The target is a YdhG-like domain-containing protein from Bacteroidota.

Target sequence: MGNVEDFISQLENDQKEIMLYFHELLAHQLELEDRIRFKIPFYYHKSWVCYLNPIKKNAVELAFLFGQELSNQQGLLEANGRKQVAGIRFSKVEEIPVDLVYEVIQEALMLDEMKYNKRKSKSP

Starting nanobody, numbered sequentially along the chain: EVQLVESGGGLVQPGRSLTLSCAASGFTISDYVMGWYRQAPGKQRELVAAILLGPTLYADSVKGRFTISRDNAKNSIYLQMNSLRPEDTALYYCAAINWANKLVYWGQGTQVTVSS

Predicted structure:
Amino acid sequence: MGNVEDFISQLENDQKEIMLYFHELLAHQLELEDRIRFKIPFYYHKSWVCYLNPIKKNAVELAFLFGQELSNQQGLLEANGRKQVAGIRFSKVEEIPVDLVYEVIQEALMLDEMKYNKRKSKSP
Amino acid sequence: EVQLVESGGGLVQPGRSLTLSCAASGFTISDYVMGWYRQAPGKQRELVAAILLGPTLYADSVKGRFTISRDNAKNSIYLQMNSLRPEDTALYYCAAINWANKLVYWGQGTQVTVSS
Repeated sequence: MGNVEDFISQLENDQKEIMLYFHELLAHQLELEDRIRFKIPFYYHKSWVCYLNPIKKNAVELAFLFGQELSNQQGLLEANGRKQVAGIRFSKVEEIPVDLVYEVIQEALMLDEMKYNKRKSKSP
Repeated sequence: EVQLVESGGGLVQPGRSLTLSCAASGFTISDYVMGWYRQAPGKQRELVAAILLGPTLYADSVKGRFTISRDNAKNSIYLQMNSLRPEDTALYYCAAINWANKLVYWGQGTQVTVSS
């Protein structure tokens, strides 16, 4: 559980600031479970919802595991050749469109709840 | 005080339609994710539809048949239910979910019964 904070502490500059911003939002304000998986931070609600992936030395992607099922009415999500995942890349914390990104996260949490309910309804 | 009041339920035959309404007072619905839940006797509560600022979401069991909508000027949400089936029989209630993903307000519900 503290492994995500350790991971973020080793980053520098804008990547660290972006990661700290999203970790505070996802783990502390939204109370998602956080874990290092595949060497990067993942976040869990009813299942695994999203992860934070540092890109080279200057960017971070917030990626959603079922991002291609989200509406993308905000125009932020990019698949980048992936079939299920879609995400948003950030280079500076000041450039995060907070209200729009928050709505994408909320949409993802609602999708996660509906997928979980479907799985439970199959079991007597 | 905060209040969510559902209306529009009733007894209908399979294949027919109903429109549910939910009027909110004491808070502004546009500050929340609004949703319709249903619960049948002996079953778990189920989120069937949700509306954010623009996006809408539906459970697979109602997709294509149910439509959620919002009227911010009337501080109300609606659920249009078409092609009703006996398995749609439930107590339907609206709820507000805050930005921390917590269910904070809900109404007492309106009964929908689909039966021959």

All structures and binding effects described here are computed predictions rather than measurements.

Variant 1 makes two changes to the starting nanobody, the initial template: Leu53Tyr in CDR2 and Trp99Leu in CDR3. Leu53 has a backbone hydrogen bond to target Glu103, while Trp99 rests against target Gln29 and Tyr102, with a backbone hydrogen bond to the latter. The pair is predicted to be very damaging. No reliable binding pose emerges, possibly because leucine cannot cover the surface that the broad indole ring does.

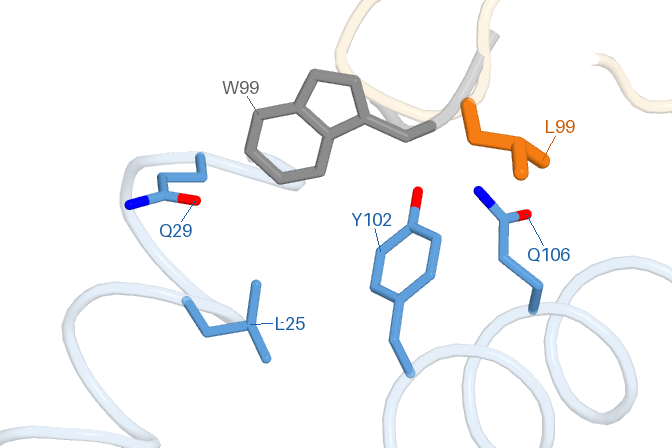
Trp99Leu is overlaid on the template pose, old side chain gray and new orange, with target Leu25, Gln29, Tyr102 and Gln106 in blue. Each close-up shows one of several predicted models, with close polar atoms joined by dashes; the description keeps to bonds found in a majority of the models.

Variant 2 combines Pro55Ser, Leu57Ile and Trp99Val. In CDR2, Pro55 contacts target Ser71, Gln73, Glu103 and Glu107, and Leu57 lies along the target helix at Glu107, Met110 and Met114. The modelled interface deteriorates sharply, leaving the nanobody's placement uncertain. Lost proline rigidity and lost tryptophan packing could both contribute.

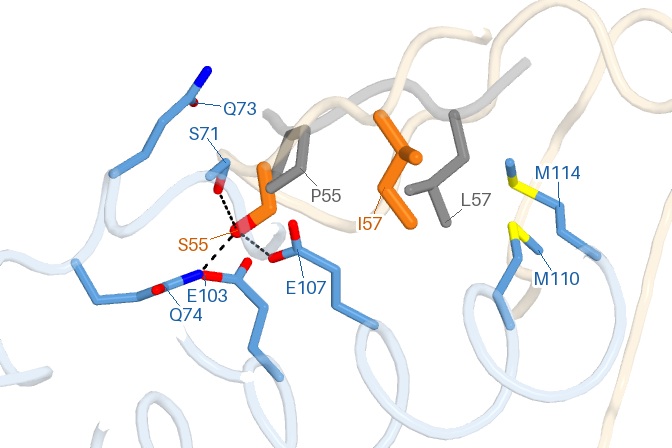
Pro55Ser and Leu57Ile appear with target Ser71, Gln73, Glu103, Glu107, Met110 and Met114.

Variant 3 pairs Trp99Tyr with Lys102Asn, replacing the indole beside target Tyr102 and the CDR3 lysine that forms a salt bridge with target Glu31. It is a far poorer predicted binder, with no dependable pose. A smaller aromatic ring may be insufficient, or neutral asparagine may fail to replace the charge pair.

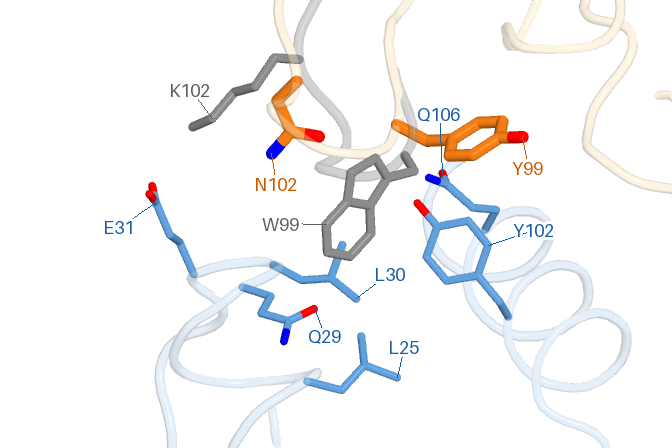
Trp99Tyr and Lys102Asn are overlaid on the template pose near target Gln29, Glu31 and Tyr102.

Variant 4 carries Leu52Ser and Pro55Ser. Leu52 sits against target Glu103, Gln106 and Glu107, sharing both glutamates with Pro55. These CDR2 changes are predicted to be harmful, though less so than the preceding sets. The new contacts cannot be assigned, but two small polar residues probably offer too little surface to the aliphatic portions of these target side chains.

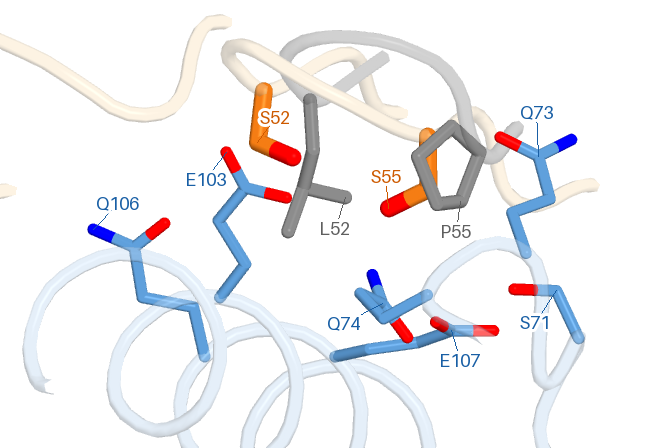
Leu52Ser and Pro55Ser are shown with target Gln73, Glu103, Gln106 and Glu107.

Variant 5 introduces Leu57Asn, Asn98Asp and Lys102Arg. Leu57 touches target Met110 and Met114, Asn98 in CDR3 has a backbone hydrogen bond to target Gln106, and Lys102 pairs with target Glu31. Predicted binding is much poorer, and no clear pose results. Arginine preserves the charge, so polarity beside the methionines or an added acid near an acidic helix may be the larger problem.

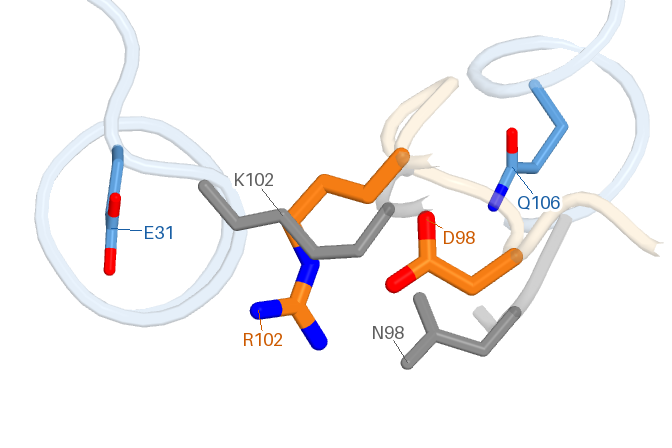
Lys102Arg and Asn98Asp are overlaid on the template pose beside target Glu31 and Gln106.

Variant 6 comprises Val33Phe, Asn101Ser and Lys102Phe. Val33 in CDR1 contacts target Met110; in CDR3, Asn101 hydrogen-bonds to target His45 and touches Leu109, and Lys102 supplies the salt bridge. The set is predicted to be severely damaging. Without a credible pose, crowding at position 33 and the missing positive charge remain only possible causes.

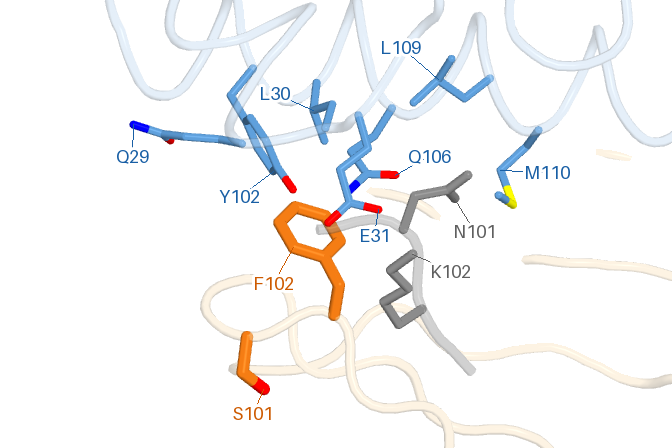
Lys102Phe and Asn101Ser are placed on the template pose near target Gln29, Glu31 and Leu109.

Variant 7 joins Leu57Ile, at the contact with the target methionines, to Trp99Ile, at the contact with target Gln29 and Tyr102. The modelled interface deteriorates greatly and has no well-defined arrangement. Both replacements are hydrophobic, suggesting that size or shape also matters at one or both sites.

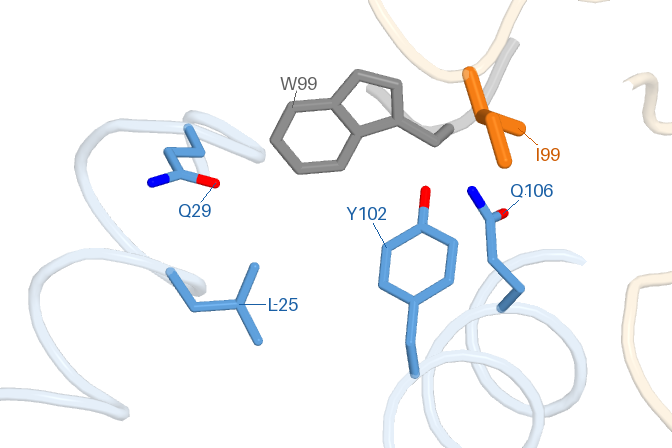
Trp99Ile is overlaid on the template pose with target Gln29, Tyr102 and Gln106.

Variant 8 contains Gly54Gln, Asn98Ser and Asn101Tyr. Gly54 in CDR2 only grazes target Gln73 and Glu103, while the asparagines make hydrogen bonds to target Gln106 and His45, respectively. The result is a much poorer predicted binder that cannot be placed reliably. Replacing glycine may restrict the loop, or tyrosine may be too bulky.

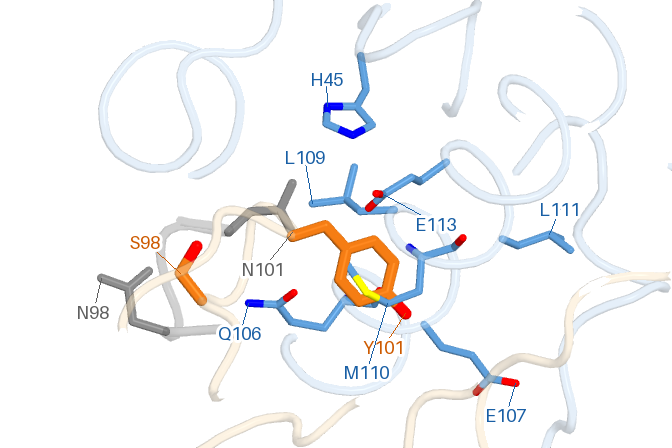
Asn101Tyr and Asn98Ser are placed on the template pose with target His45, Gln106 and Leu109.

Variant 9 couples Pro55Arg with Trp99Leu, exchanging the rings that meet target Gln73 and Tyr102, respectively. It is predicted to be highly harmful, and the pose is unresolved. Arginine could in principle pair with the nearby target glutamates, but any such attraction apparently fails to offset the lost packing.

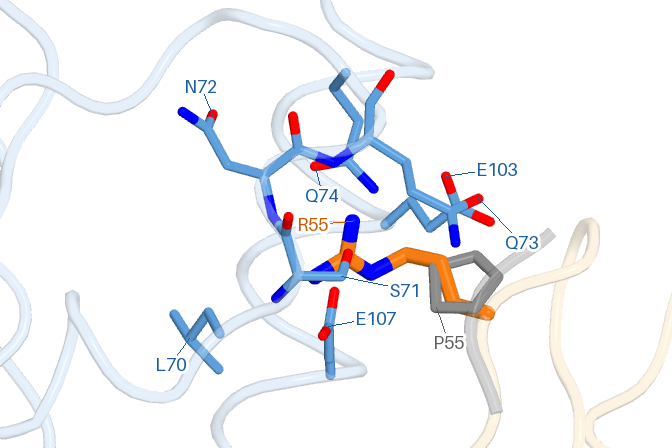
Pro55Arg is overlaid on the template pose among target Ser71, Gln73, Glu103 and Glu107.

Variant 10 introduces Ala59Asp and Asn101Lys. Ala59 in CDR2 lightly brushes target Met114, and Asn101 engages target His45 and Leu109. The modelled interface improves, and this variant becomes the template. Asp59 forms a salt bridge with target Lys118, whereas Lys101 has no persistent partner. Binder Leu57 also gains contact with target Leu111, and Trp99 with target His45 and Leu109. The benefit may come from the charge pair, from tryptophan taking over the asparagine's site, or both.

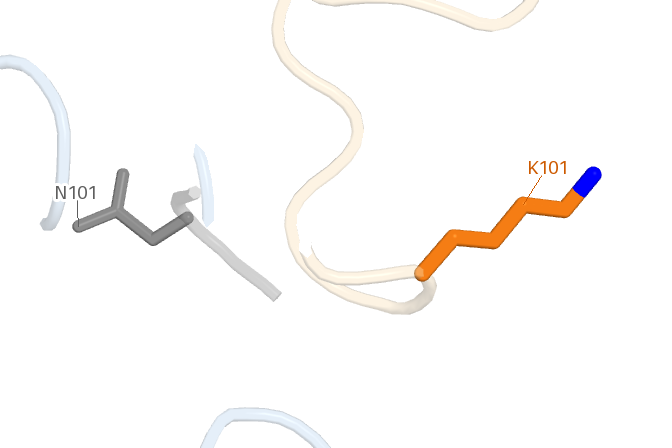
Asn101Lys is shown with the earlier binder overlaid on the variant's pose and no target residue close enough to draw.

Variant 11 alters CDR2 through Leu52Phe, Leu57Val and Tyr58Met. Leu52 contacts target Glu103, Gln106 and Glu107, Leu57 meets target Met110 and Leu111, and Tyr58 skims target Met114. The combination is predicted to be advantageous and is carried forward. Phe52 spans target Tyr102, Glu103, Gln106 and Met110, Val57 touches target Met110, Leu111 and Met114, and Met58 remains peripheral. Binder Ala50 and Leu53 gain packing on target Met110 and Glu103, respectively, so broader helix coverage may outweigh the accompanying loss of the Asp59 salt bridge.

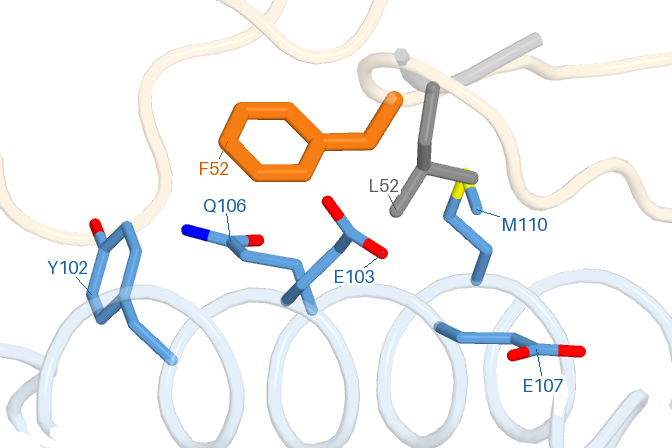
Leu52Phe appears with target Tyr102, Glu103, Gln106, Glu107 and Met110.

Variant 12 carries Leu53Ser and Trp99Val. In this template Leu53 leans on target Glu103, while Trp99 lies against target His45, Leu109 and Glu113 and hydrogen-bonds to Gln106. Predicted binding is far poorer, with no trustworthy pose. Valine has neither the reach nor the side-chain hydrogen-bond donor of tryptophan, a plausible reason for the decline.

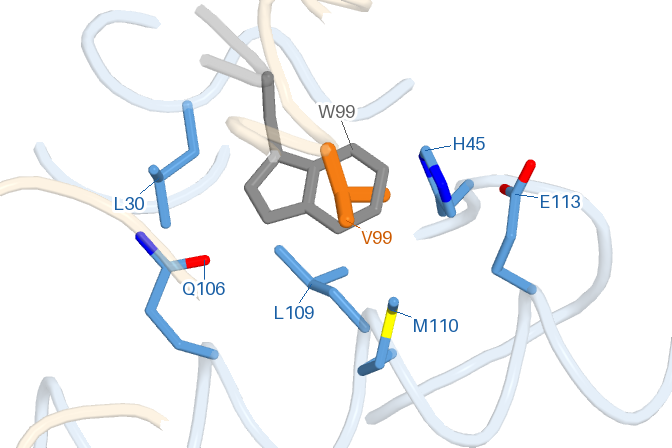
Trp99Val is shown among target His45, Gln106, Leu109 and Glu113.

Variant 13 pairs Pro55Thr with Asp59Leu. Pro55 contacts target Gln73, Glu103 and Glu107, and Asp59 now rests on target Met114. The changes are predicted to be tolerated, with essentially no net effect, and the template is kept. Thr55 hydrogen-bonds to target Glu107 and touches Met110, while Leu59 makes only marginal contact. The new bond may be offset elsewhere, since binder Phe52 loses target Tyr102 and Trp99 loses its hydrogen bond to target Gln106.

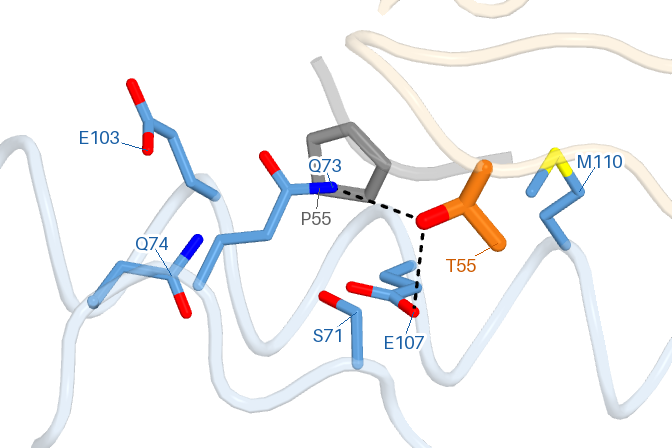
Pro55Thr appears with target Gln73, Glu103, Glu107 and Met110.

Variant 14 combines Ile51Trp, Phe52Val and Asp59Asn in CDR2. Ile51 scarcely reaches target Met110, Phe52 covers the target helix between Tyr102 and Met110, and Asp59 adjoins target Met114. The modelled interface deteriorates severely, and its geometry is uncertain. A bulky tryptophan could distort the base of the loop, and valine may leave a gap at position 52.

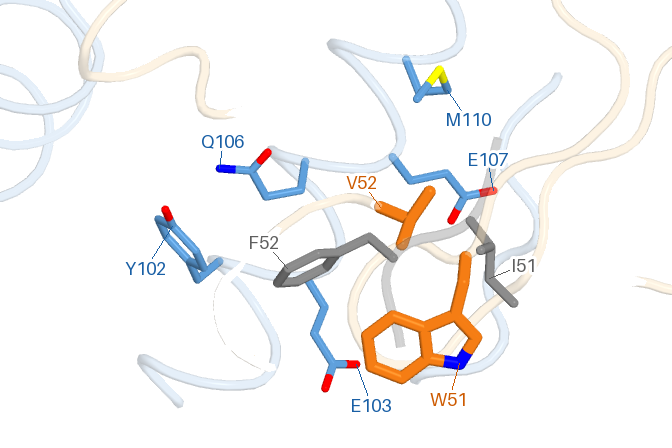
Phe52Val and Ile51Trp are shown with target Tyr102, Glu103, Gln106 and Met110.

Variant 15 comprises Val33Leu, Phe52Lys and Met58Leu. Val33 and Phe52 both contact target Met110, whereas Met58 is at the fringe of target Met114. The set is predicted to be very harmful and yields no convincing pose. Despite the neighbouring target glutamates, burying a lysine at a packing site may be costly, and Leu33 could add crowding.

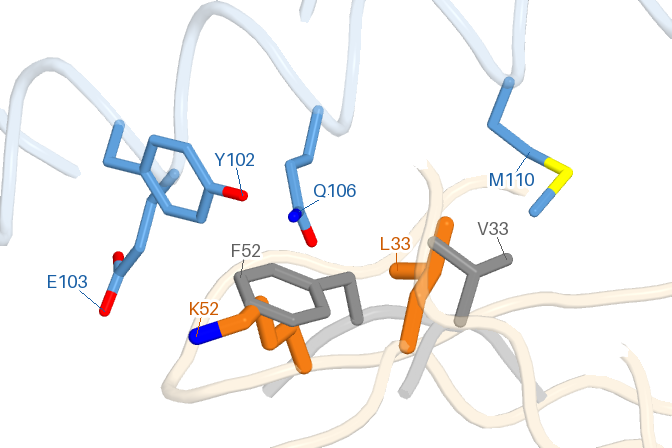
Phe52Lys and Val33Leu appear beside target Tyr102, Glu103, Gln106 and Met110.

Variant 16 introduces Phe52Leu, Leu53Ser and Val57Leu. Phe52 and Leu53 share target Glu103, and Val57 contacts target Met110, Leu111 and Met114. This is a better predicted binder and becomes the template. Ser53 hydrogen-bonds to target Glu103, both restored leucines reach target Glu107, and binder Leu47 and Ile97 gain contact with target Met110, although Trp99 loses its hydrogen bond to target Gln106. A hydroxyl plausibly suits the glutamate, but its contribution is not isolated. The presence of Ser53 here also points to Trp99Val as the likelier liability in variant 12.

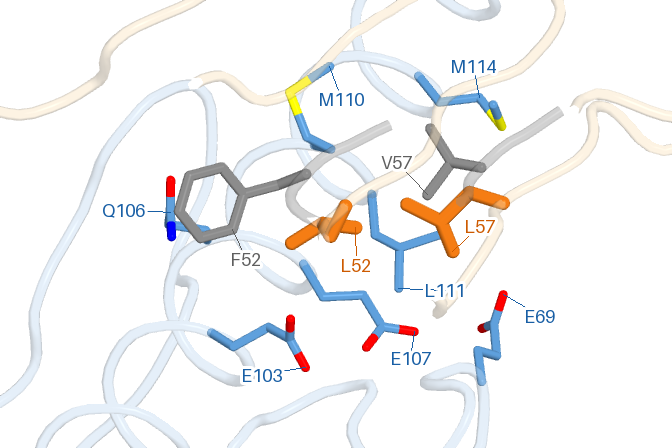
Val57Leu and Phe52Leu are shown with target Glu103, Gln106, Glu107, Met110 and Leu111.

Variant 17 joins Val33Ser to Ala100Tyr. Val33 contacts target Gln106 and Met110, and Ala100 in CDR3 just reaches target Gln29, Leu30 and Tyr102. The pair is predicted to be harmless but brings no clear gain, so the template stands. Ser33 hydrogen-bonds to target Gln106 and still touches Met110. Tyr100 packs against and hydrogen-bonds to target Gln29, adding a backbone hydrogen bond to target Tyr102, while binder Leu52 loses target Glu103. The contacts do not readily explain the lack of benefit.

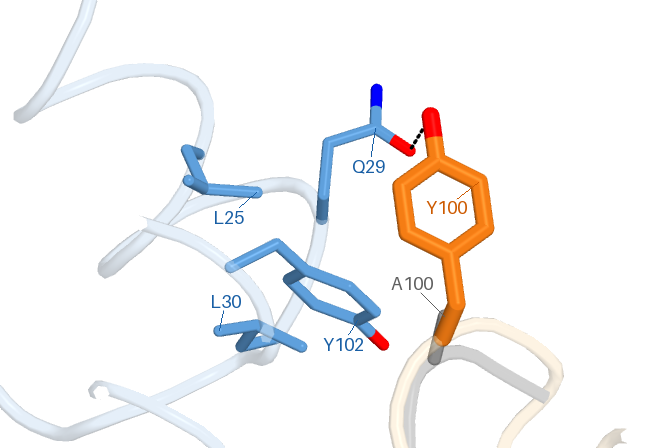
Ala100Tyr appears with target Leu25, Gln29, Leu30 and Tyr102.

The best design overall is variant 16, a far better predicted binder than the start, with a confidently modelled interface. It retains Leu53Ser, Tyr58Met, Ala59Asp and Asn101Lys.

Final sequence: EVQLVESGGGLVQPGRSLTLSCAASGFTISDYVMGWYRQAPGKQRELVAAILSGPTLMDDSVKGRFTISRDNAKNSIYLQMNSLRPEDTALYYCAAINWAKKLVYWGQGTQVTVSS

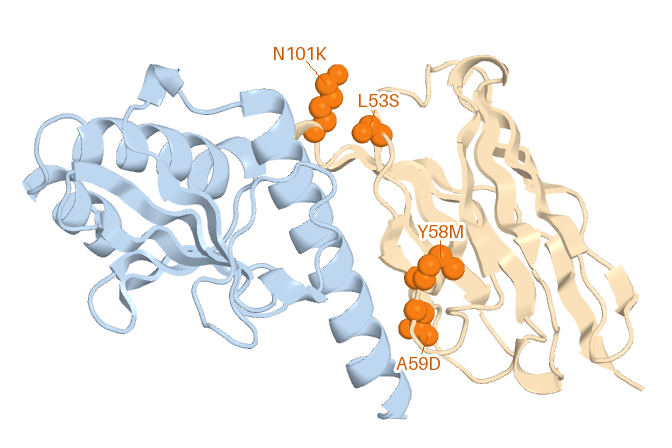
The final complex shows the target in pale blue and the binder in pale orange, with side chains that differ from the start as orange spheres.

The predictions favor a binder that covers the target helix from Glu103 to Met114 with well-fitting nonpolar side chains. Binder Val33, Leu47, Ala50, Leu57, Ile97 and Trp99 converge on target Met110. Tryptophan is preferred at binder position 99: every variant replacing it fares far worse, although each includes other changes. Leucine or phenylalanine suits position 52, and leucine or valine suits 57, with leucines in the best combination.

Around this core, the predictions favor binder Ser53 as a hydrogen-bond partner for target Glu103, and binder Lys102 beside target Gln29 and Glu31. Binder Asp59 and Lys101 are favored as a pair, though the Asp59 salt bridge does not persist. Ser33, Thr55, Leu59 and Tyr100 are accommodated in the binder without net gain. The combinations to avoid are those that shrink Trp99, put serine, valine or lysine at position 52, enlarge Val33 or replace Lys102.